Point mutations in a 67-residue helical minibinder for the protease Prp

The ribosomal-processing cysteine protease Prp from Bacillota, which trims a ribosomal protein before it is built into the ribosome, presents a binder with a mostly greasy, helical surface. Alanines and glycines leave shallow ground between larger leucine and isoleucine side chains, while threonines, glutamines and an asparagine scatter polar groups among them. The chemical problem is to cover the greasy parts closely without burying polar or charged groups that lack a partner.

Target sequence (Prp, possibly one domain of the full protein): MIRTVFWQDAKDPSRLVGFDVKGHADFGEAGHDLLCAAVSGIVTAALNTFQEATDFGDRVQIRCNEGDVSLRVEQSLETVQQTVCQTLLLGLQINMEQLEKKYPDHIGVEYRRSL

Starting binder sequence: SREEIQATGFKVVLKQAKRTGDLELAKRIMRAFAEAESMDDAVERYAEVMGMSKEEAERNIKELLGI

The two are predicted to dock like this:
Amino acid sequence: MIRTVFWQDAKDPSRLVGFDVKGHADFGEAGHDLLCAAVSGIVTAALNTFQEATDFGDRVQIRCNEGDVSLRVEQSLETVQQTVCQTLLLGLQINMEQLEKKYPDHIGVEYRRSL
Amino acid sequence: SREEIQATGFKVVLKQAKRTGDLELAKRIMRAFAEAESMDDAVERYAEVMGMSKEEAERNIKELLGI
Repeated sequence: MIRTVFWQDAKDPSRLVGFDVKGHADFGEAGHDLLCAAVSGIVTAALNTFQEATDFGDRVQIRCNEGDVSLRVEQSLETVQQTVCQTLLLGLQINMEQLEKKYPDHIGVEYRRSL
Repeated sequence: SREEIQATGFKVVLKQAKRTGDLELAKRIMRAFAEAESMDDAVERYAEVMGMSKEEAERNIKELLGI
């Protein structure tokens, strides 16, 4: 199962502060490759667009390992930067939820409060 | 293709959010692209969200993306 966690702000759960995408789902190679490609496509589109929205500096941390991606947003962003980050995180959420709806046995979307 | 629709959606949503600061509008736009079955369908759904004709939506998207 491919799992995506969206991290919610500790005080305001409507505000997203990060995400993790993890896992190599235990299913047939053809089904696994297709779903991994779909997830990778969504994440790549978001990260490419995120990199176009420059000037976050050290306030956004991205880690990419083979098959796993994580992003964290520090809390002191200016209003425009915060709007951009929320837009991209919400875009990820919406697209991952669509995949979960189509493949509920292979894709999971979870929400957790940041500490 | 789905990849093109998704990539276009993220770009359009980013440009709109930077112009307006309206996160609720941005969510509606992103859903339009995420639920679309084709690029034509995406443009039509975007037009409905924005309250414009399909032709106006095509021009608006091209302007936003610089194409």

The structures and the binding outcomes described here were all computed, not measured, and any of them could be mistaken.

The target site was built from helical residues, running from A37 through A53 and from V80 through Q98. The binder met it with its first two helices. In helix 1, F10 lay against A45, A46, T49, G91 and L92 of the target, L14 against T49, A53 and V84, V13 and A17 against T87, and K18 against V84. In helix 2, L23 covered T83, Q86 and T87, K27 and M30 reached I94 along with L90 and G91 respectively, and R31 also touched I94. Each candidate below was compared with the incumbent, the best design up to that point, which at first was the starting binder.

The first candidate carried R2I, near the start of helix 1. R2 sat close to K102 of the target, two positive charges facing each other. When R2I was introduced, the complex with the target was predicted to be weaker, and the incumbent stayed. I2 made no lasting contact with the target, although L23 newly reached L90 and A26 reached T87. Removing a like-charge pair would ordinarily be expected to help, so the contacts do not explain this result.

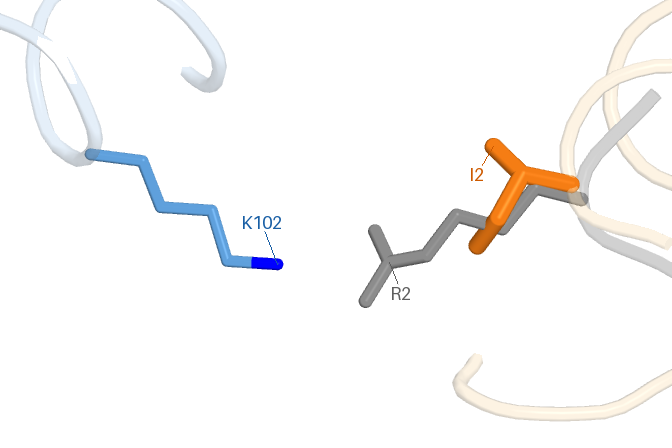
Close-up of R2I, with the old side chain in gray, the new one in orange and target residue K102 in blue. Only one of the repeated predictions is pictured each time, with dashes for its possible hydrogen bonds; the description keeps to bonds found in a majority of the models.

The next candidate combined A17N in helix 1 with M30N in helix 2. A17 rested on T87 of the target, and M30 covered G91 and I94. Where A17N and M30N were made together, this binder's predicted affinity slipped a long way, and the incumbent was kept. The model gave no reliable placement for the mutant, so its new contacts cannot be read. Both mutations put a polar amide where a nonpolar side chain had been, a likely cost on a greasy surface, but the pair does not show which one mattered more.

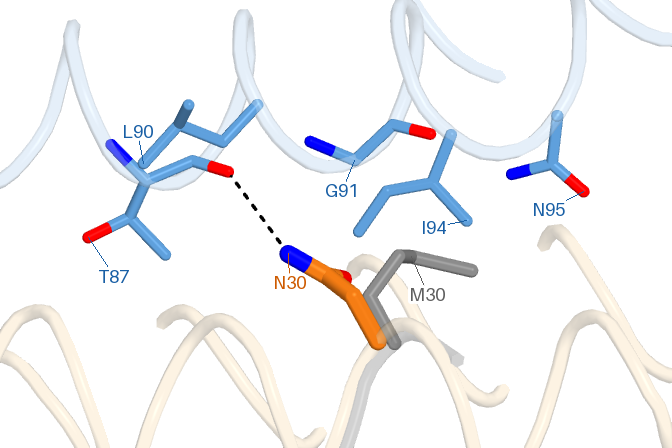
Close-up of M30N, with target residues T87, L90, G91, I94 and N95.

E35A followed, toward the end of helix 2, where E35 made only a glancing contact with Q98 of the target. Honestly, the E35A mutant looked like a wash in the predictions, and the incumbent was unchanged. A35 kept the same light touch on Q98. The negative charge probably contributed little here, since its loss was tolerated.

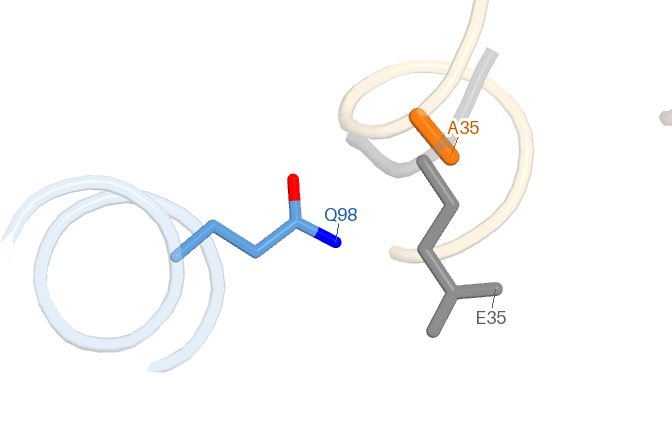
Close-up of E35A, with target residue Q98.

Another candidate paired G21Q, in the loop between the helices, with L23T at the start of helix 2. G21 brushed T83 of the target, while L23 lay across T83, Q86 and T87. When G21Q and L23T were introduced, the complex was predicted to be no different overall, and the incumbent stayed. Q21 still only brushed T83, and T23 was left with a slight contact to L90. The smaller, more polar threonine gave up most of the leucine's contact without a visible penalty, which suggests that this edge of the site is forgiving, unless G21Q made up for a loss.

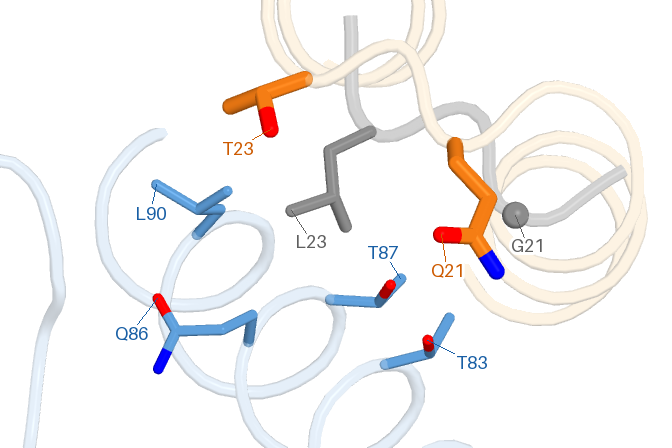
Close-up of L23T and G21Q, with target residues T83, Q86, T87 and L90.

Position 23 changed again in a candidate with Q6L and L23R. Q6, in helix 1, lightly touched G41, I42 and N95 of the target, and L23 covered T83, Q86 and T87. Where Q6L and L23R were made, this binder's predicted affinity was preserved, and the incumbent was retained. L6 settled firmly against I42, G91 and N95, while R23 kept only T83. Elsewhere, E3 reached G41, F10 added L88, and M30 exchanged I94 for T87; A17 lost T87 and K18 lost V84. Greasy contact gained at one end may have offset contact lost at the other, but the pair cannot settle that.

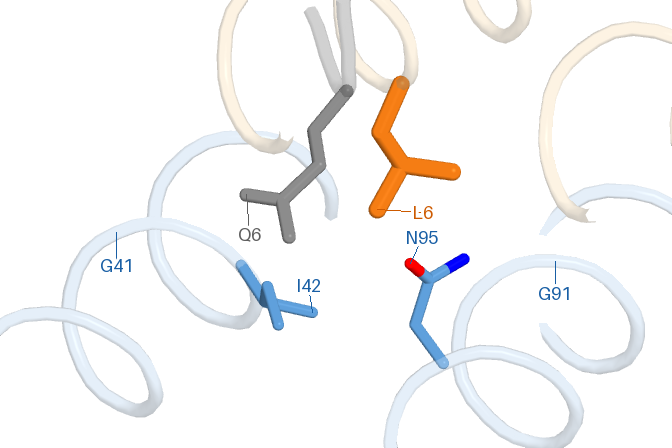
Close-up of Q6L, with target residues G41, I42, G91 and N95.

V13A shortened a helix 1 side chain that lay against T87 of the target. Honestly, the V13A mutant looked like an improvement by prediction, and it became the new incumbent. A13 only grazed T87, but the neighboring L14 now reached that same residue. A plausible reading is that the smaller alanine made room for L14 to come closer.

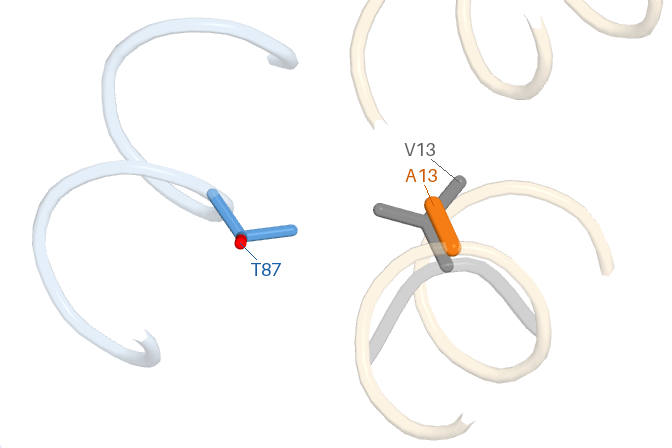
Close-up of V13A, with target residue T87.

With A13 in place, a candidate joined F10M in helix 1 to A34W in helix 2. F10 lay against A45, A46, T49 and G91 of the target, and A34 made faint contact with I94, N95 and Q98. When F10M and A34W were introduced, the complex was predicted to be much weaker, so the V13A design remained the incumbent. The model settled on no dependable placement, leaving the new contacts unknown. One mutation removed an aromatic ring and the other added a bulky one, and either could have done the damage.

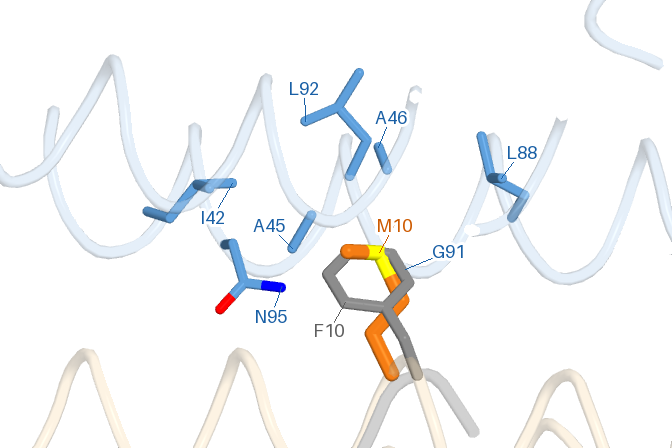
Close-up of F10M, with target residues I42, A45, A46, L88, G91, L92 and N95.

Q6N and K27N came next as a pair. Q6 had slight contact with G41, I42 and N95 of the target, and K27, in helix 2, lay along L90 and I94. Where Q6N and K27N were made, this binder's predicted affinity dropped sharply, and the incumbent held. N6 formed a hydrogen bond to N95, yet N27 merely skimmed L90 and I94, and R2 no longer sat near K102. Asparagine is shorter than lysine and lacks its long hydrocarbon stretch, which may explain the thinner contact at position 27, though the two mutations were not separated.

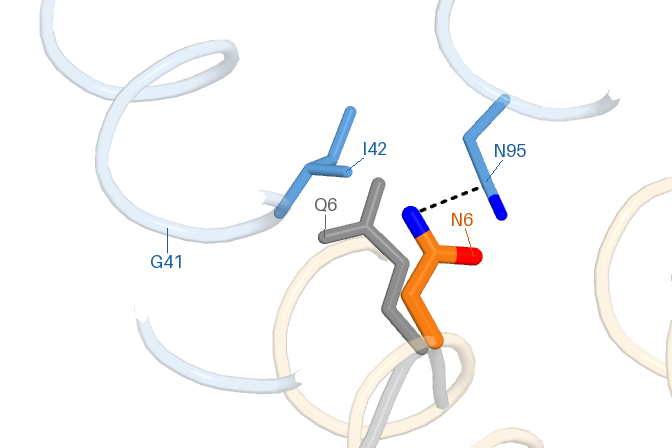
Close-up of Q6N, with target residues G41, I42 and N95.

A17R placed a long, charged side chain in the middle of helix 1, where A17 had grazed T83 and T87 of the target. Honestly, the A17R mutant looked like a large step backward in the predictions, and the incumbent was unchanged. No trustworthy placement emerged for the mutant, so no new contacts can be described. Arginine is far larger than alanine, and its bulk and charge were probably hard to accommodate at this point of the interface.

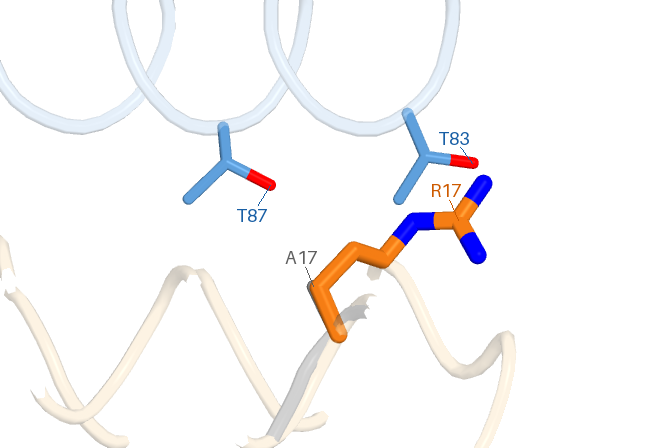
Close-up of A17R, with the mutant laid onto the earlier design's pose, and target residues T83 and T87.

Two mutations at the start of helix 1, R2M and E3Q, were then made together. R2 again sat near the like-charged K102 of the target, and E3 had no lasting contact. When R2M and E3Q were introduced, the complex was predicted to be tighter, and this candidate became the incumbent, carrying both changes along with V13A. M2 made no steady contact, Q3 lightly touched G41, and E35 lost a hydrogen bond to Q98. The contacts barely account for the gain. Relief of the like charge is not a sufficient reason, because R2I removed the same charge and fared worse, and the pair leaves the separate roles of M2 and Q3 open.

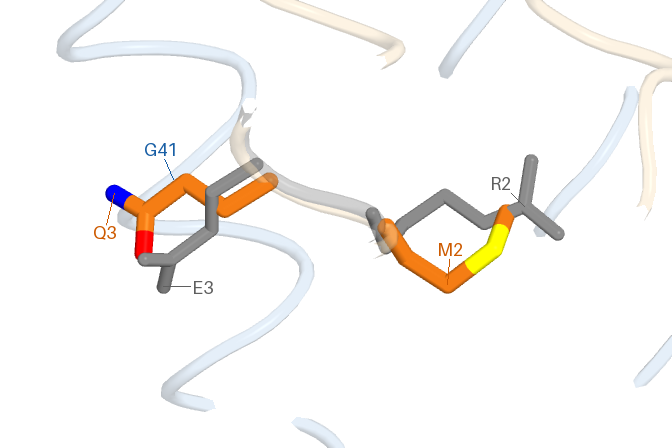
Close-up of E3Q and R2M, with target residue G41.

F10N tested the central aromatic position of helix 1 on its own. In the incumbent, F10 contacted I42, A45, A46, T49, L88, G91 and L92 of the target. Where F10N was made, this binder's predicted affinity fell steeply, and the incumbent stayed. N10 retained only faint contact with G91 and N95. M30 picked up T87, L90 and I94, while K27 let go of I94. A small polar side chain probably could not replace the broad greasy contact of the phenylalanine.

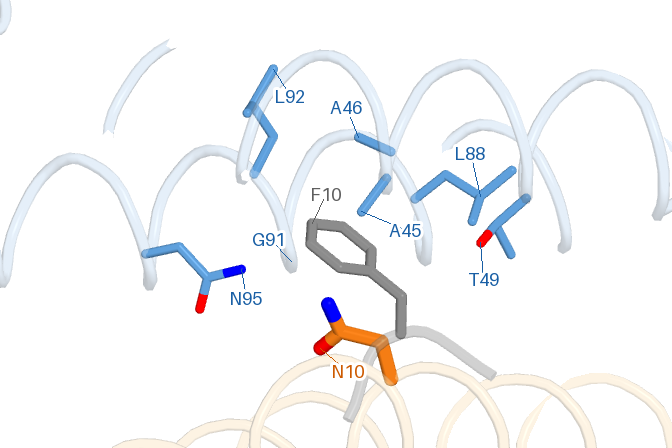
Close-up of F10N, with target residues A45, A46, T49, L88, G91, L92 and N95.

F10Y kept the aromatic ring and added a hydroxyl group. The F10 it replaced had the same wide contact with I42, A45, A46, T49, L88, G91 and L92 of the target. Honestly, the F10Y mutant looked like a big step backward, again by prediction, and the incumbent was kept. Y10 still covered A45, A46, T49, L88 and G91, and its side chain hydrogen-bonded to the backbone of L92. L23 gained T83, but K27 lost both L90 and I94. The added polar group was likely unwelcome in such a greasy setting, even with a hydrogen bond available.

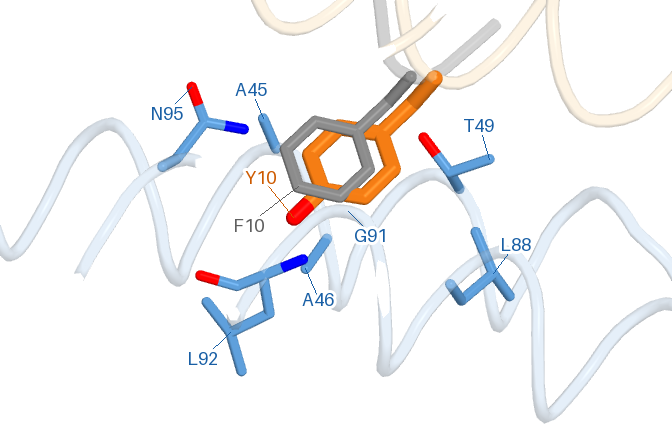
Close-up of F10Y, with target residues A45, A46, T49, L88, G91, L92 and N95.

L23D brought a negative charge to the start of helix 2, where L23 now lay against Q86 of the target. When L23D was introduced, the complex was predicted to be weaker, and the incumbent did not change. D23 had only slight contact with T83 and Q86, and K27 lost L90. Threonine and arginine had been tolerated here within pairs, so loss of the leucine alone may not be the cause; the negative charge is a possible one.

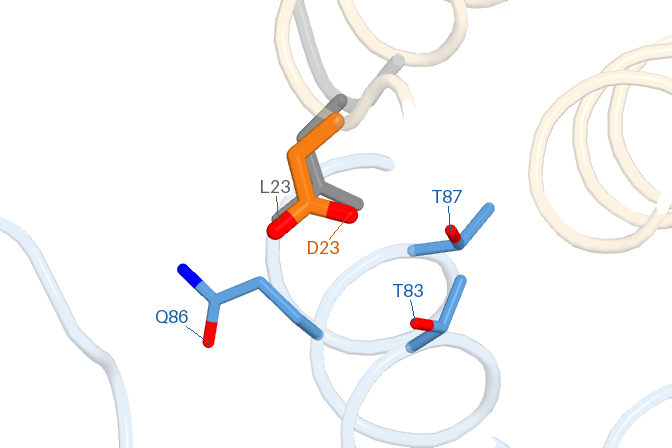
Close-up of L23D, with target residues T83, Q86 and T87.

K27R and A34L changed helix 2 at two places. K27 lay along L90 and I94 of the target, and A34 lightly touched I94, N95 and Q98. Where K27R and A34L were made, this binder's predicted affinity slipped badly, and the incumbent remained. The mutant had no reliable modelled placement, so its contacts are unknown. K27R kept the positive charge, while A34L added considerable bulk beside the target; that bulk is a reasonable suspect, but the pairing prevents a firm assignment.

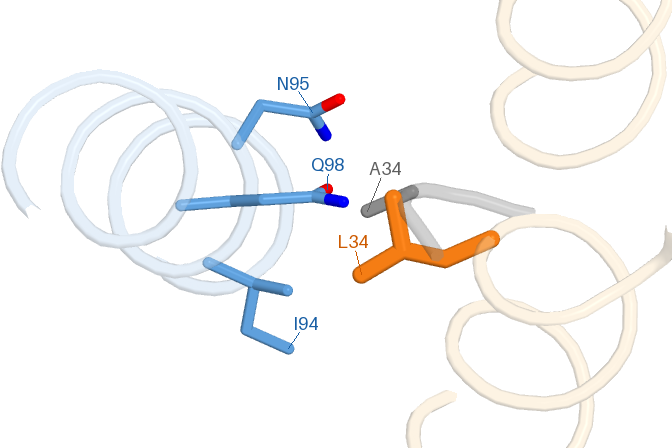
Close-up of A34L, with target residues I94, N95 and Q98.

Q6L was then made alone, in the incumbent that already carried M2, Q3 and A13. Q6 rested on I42 of the target. Honestly, the Q6L mutant looked like a wash in the predictions, and the incumbent was retained. L6 rested on I42 as well, and the side chain of Q3 gained a hydrogen bond to the backbone of G41. Since both residues covered I42, the polar end of the glutamine was probably neither a burden nor a benefit.

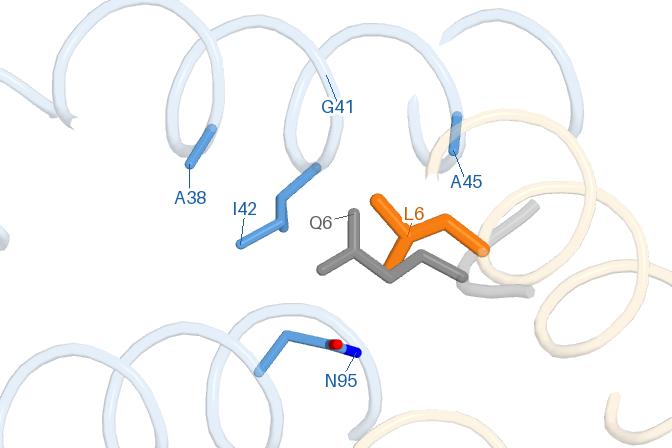
Close-up of Q6L, with target residues A38, G41, I42, A45 and N95.

A7L enlarged a helix 1 side chain that had only skimmed A45 of the target. When A7L was introduced, the complex was predicted to be no different, and the incumbent stayed. L7 did make fuller contact with A45. The extra greasy surface evidently fitted, but it brought no predicted gain, perhaps because the added contact was confined to one small alanine.

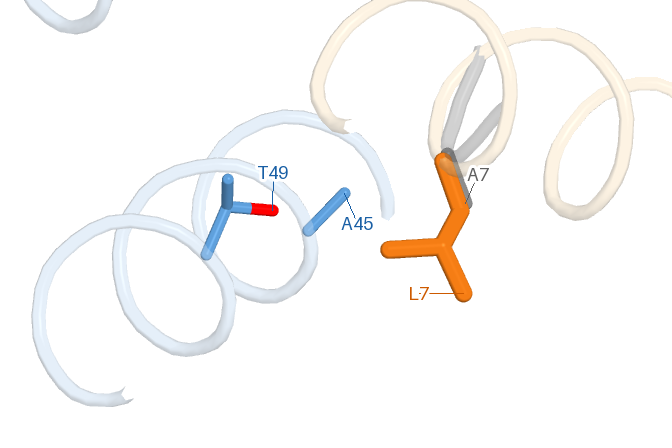
Close-up of A7L, with target residues A45 and T49.

F10Q returned to the aromatic position, where F10 covered I42, A45, A46, T49, L88, G91 and L92 of the target. Where F10Q was made, this binder's predicted affinity declined severely, and the incumbent was unchanged. Q10 kept contact with L88 alone. Nearby, the side chain of Q3 hydrogen-bonded to the backbone of A37 and Q3 also met A38, while Q6 reached N95; K27 lost I94. These new polar contacts apparently did not make up for the lost aromatic surface.

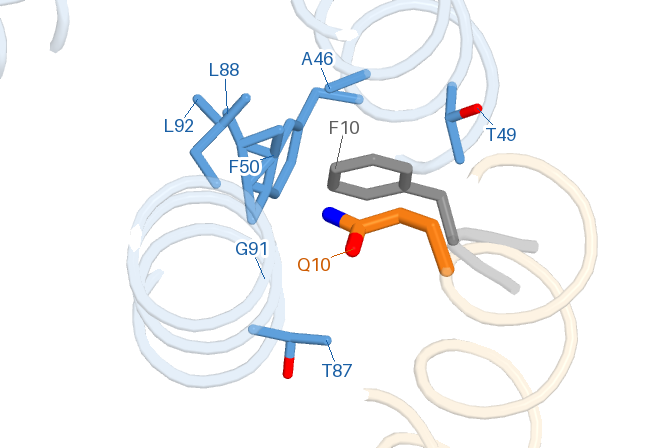
Close-up of F10Q, with target residues A46, T49, F50, T87, L88, G91 and L92.

L14V trimmed another greasy residue of helix 1. L14 lay against T49, V84 and T87 of the target. Honestly, the L14V mutant looked like an improvement, as predicted, and it became the incumbent, joining M2, Q3 and A13. V14 held on to T49, V84 and T87 and added L88. A26 also met T87, though K27 gave up I94. The more compact valine may simply have fitted better among these residues while staying nonpolar.

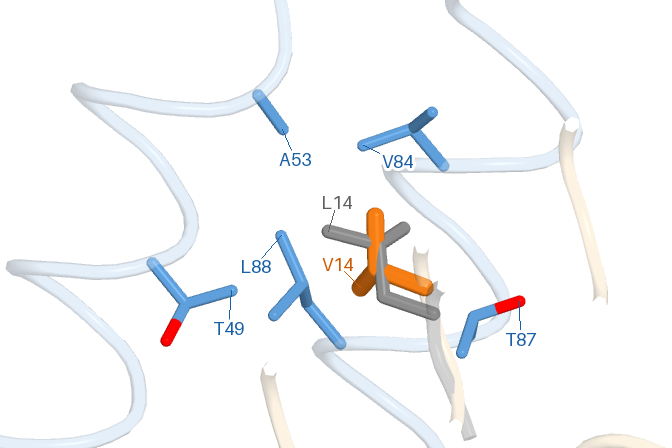
Close-up of L14V, with target residues T49, A53, V84, T87 and L88.

The last candidate paired A17G in helix 1 with M30F in helix 2. A17 rested on T87 of the target, and M30 on G91. When A17G and M30F were introduced, the complex was predicted to be far weaker, and the L14V design stayed the incumbent. G17 only grazed T83 and T87, whereas F30 covered T87, G91 and I94. V14 lost V84 and A26 lost T87. The larger aromatic ring may have displaced its neighbors, and glycine often loosens a helix, but the pair does not tell these effects apart.

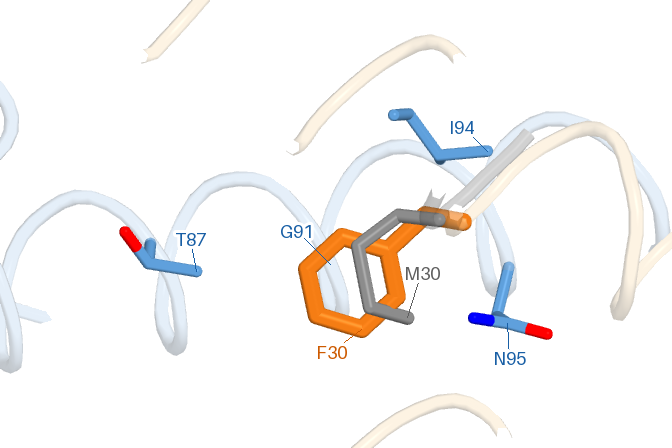
Close-up of M30F, with target residues T87, G91, I94 and N95.

The best design overall was therefore the starting binder with R2M, E3Q, V13A and L14V, and it was predicted to bind far better than the start. Its modelled interface was a confident one. F10 covered A45, A46, T49, L88, G91 and L92 of the target, and V14 covered T49, V84, T87 and L88. K18 hydrogen-bonded through its side chain to the backbone of A53 and lay against V80 and V84.

Final binder sequence: SMQEIQATGFKVAVKQAKRTGDLELAKRIMRAFAEAESMDDAVERYAEVMGMSKEEAERNIKELLGI

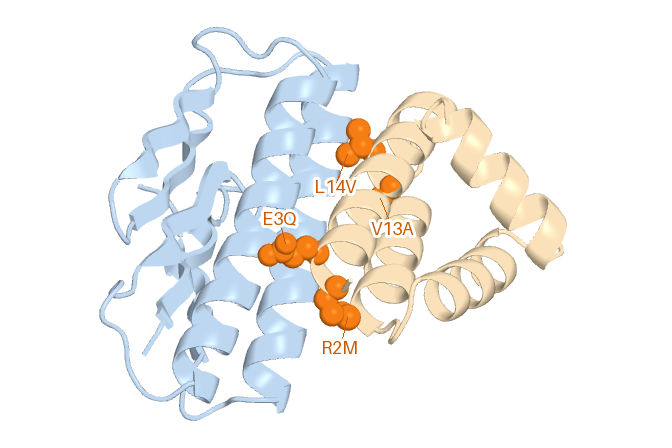
The whole final complex, with the target in pale blue, the binder in pale orange and the side chains that differ from the start shown as orange spheres.

Taken together, the predictions favor a binder that sets an unmodified phenylalanine at position 10 against the target's A45, A46, T49, L88, G91 and L92. Asparagine, glutamine and tyrosine each cost a great deal there on their own, and methionine did so alongside A34W. Next to it, they favor compact nonpolar side chains: valine over leucine at 14, and alanine over valine at 13. Alanine is also the best supported choice at 17, beside T87. Arginine alone was very costly there, and asparagine and glycine appeared only in poor pairs.

In helix 2, the predictions favor keeping K27 near L90, M30 near G91 and A34 small beside I94, N95 and Q98. Every change at these three positions came in a pair that fared far worse, so the case for each is suggestive and not settled. Position 23 accepted threonine and arginine within pairs, but aspartate alone was worse, so a negative charge there is best avoided. Positions 6, 7 and 35 look permissive: Q6L, A7L and E35A each made no clear difference alone, although Q6N appeared in a poor pair. At the start of helix 1, M2 with Q3 was favored and I2 was not, for reasons the contacts leave unclear. The general advice the predictions favor is to cover the greasy center with one aromatic ring and small nonpolar neighbors, and to keep polar groups and excess bulk away from it.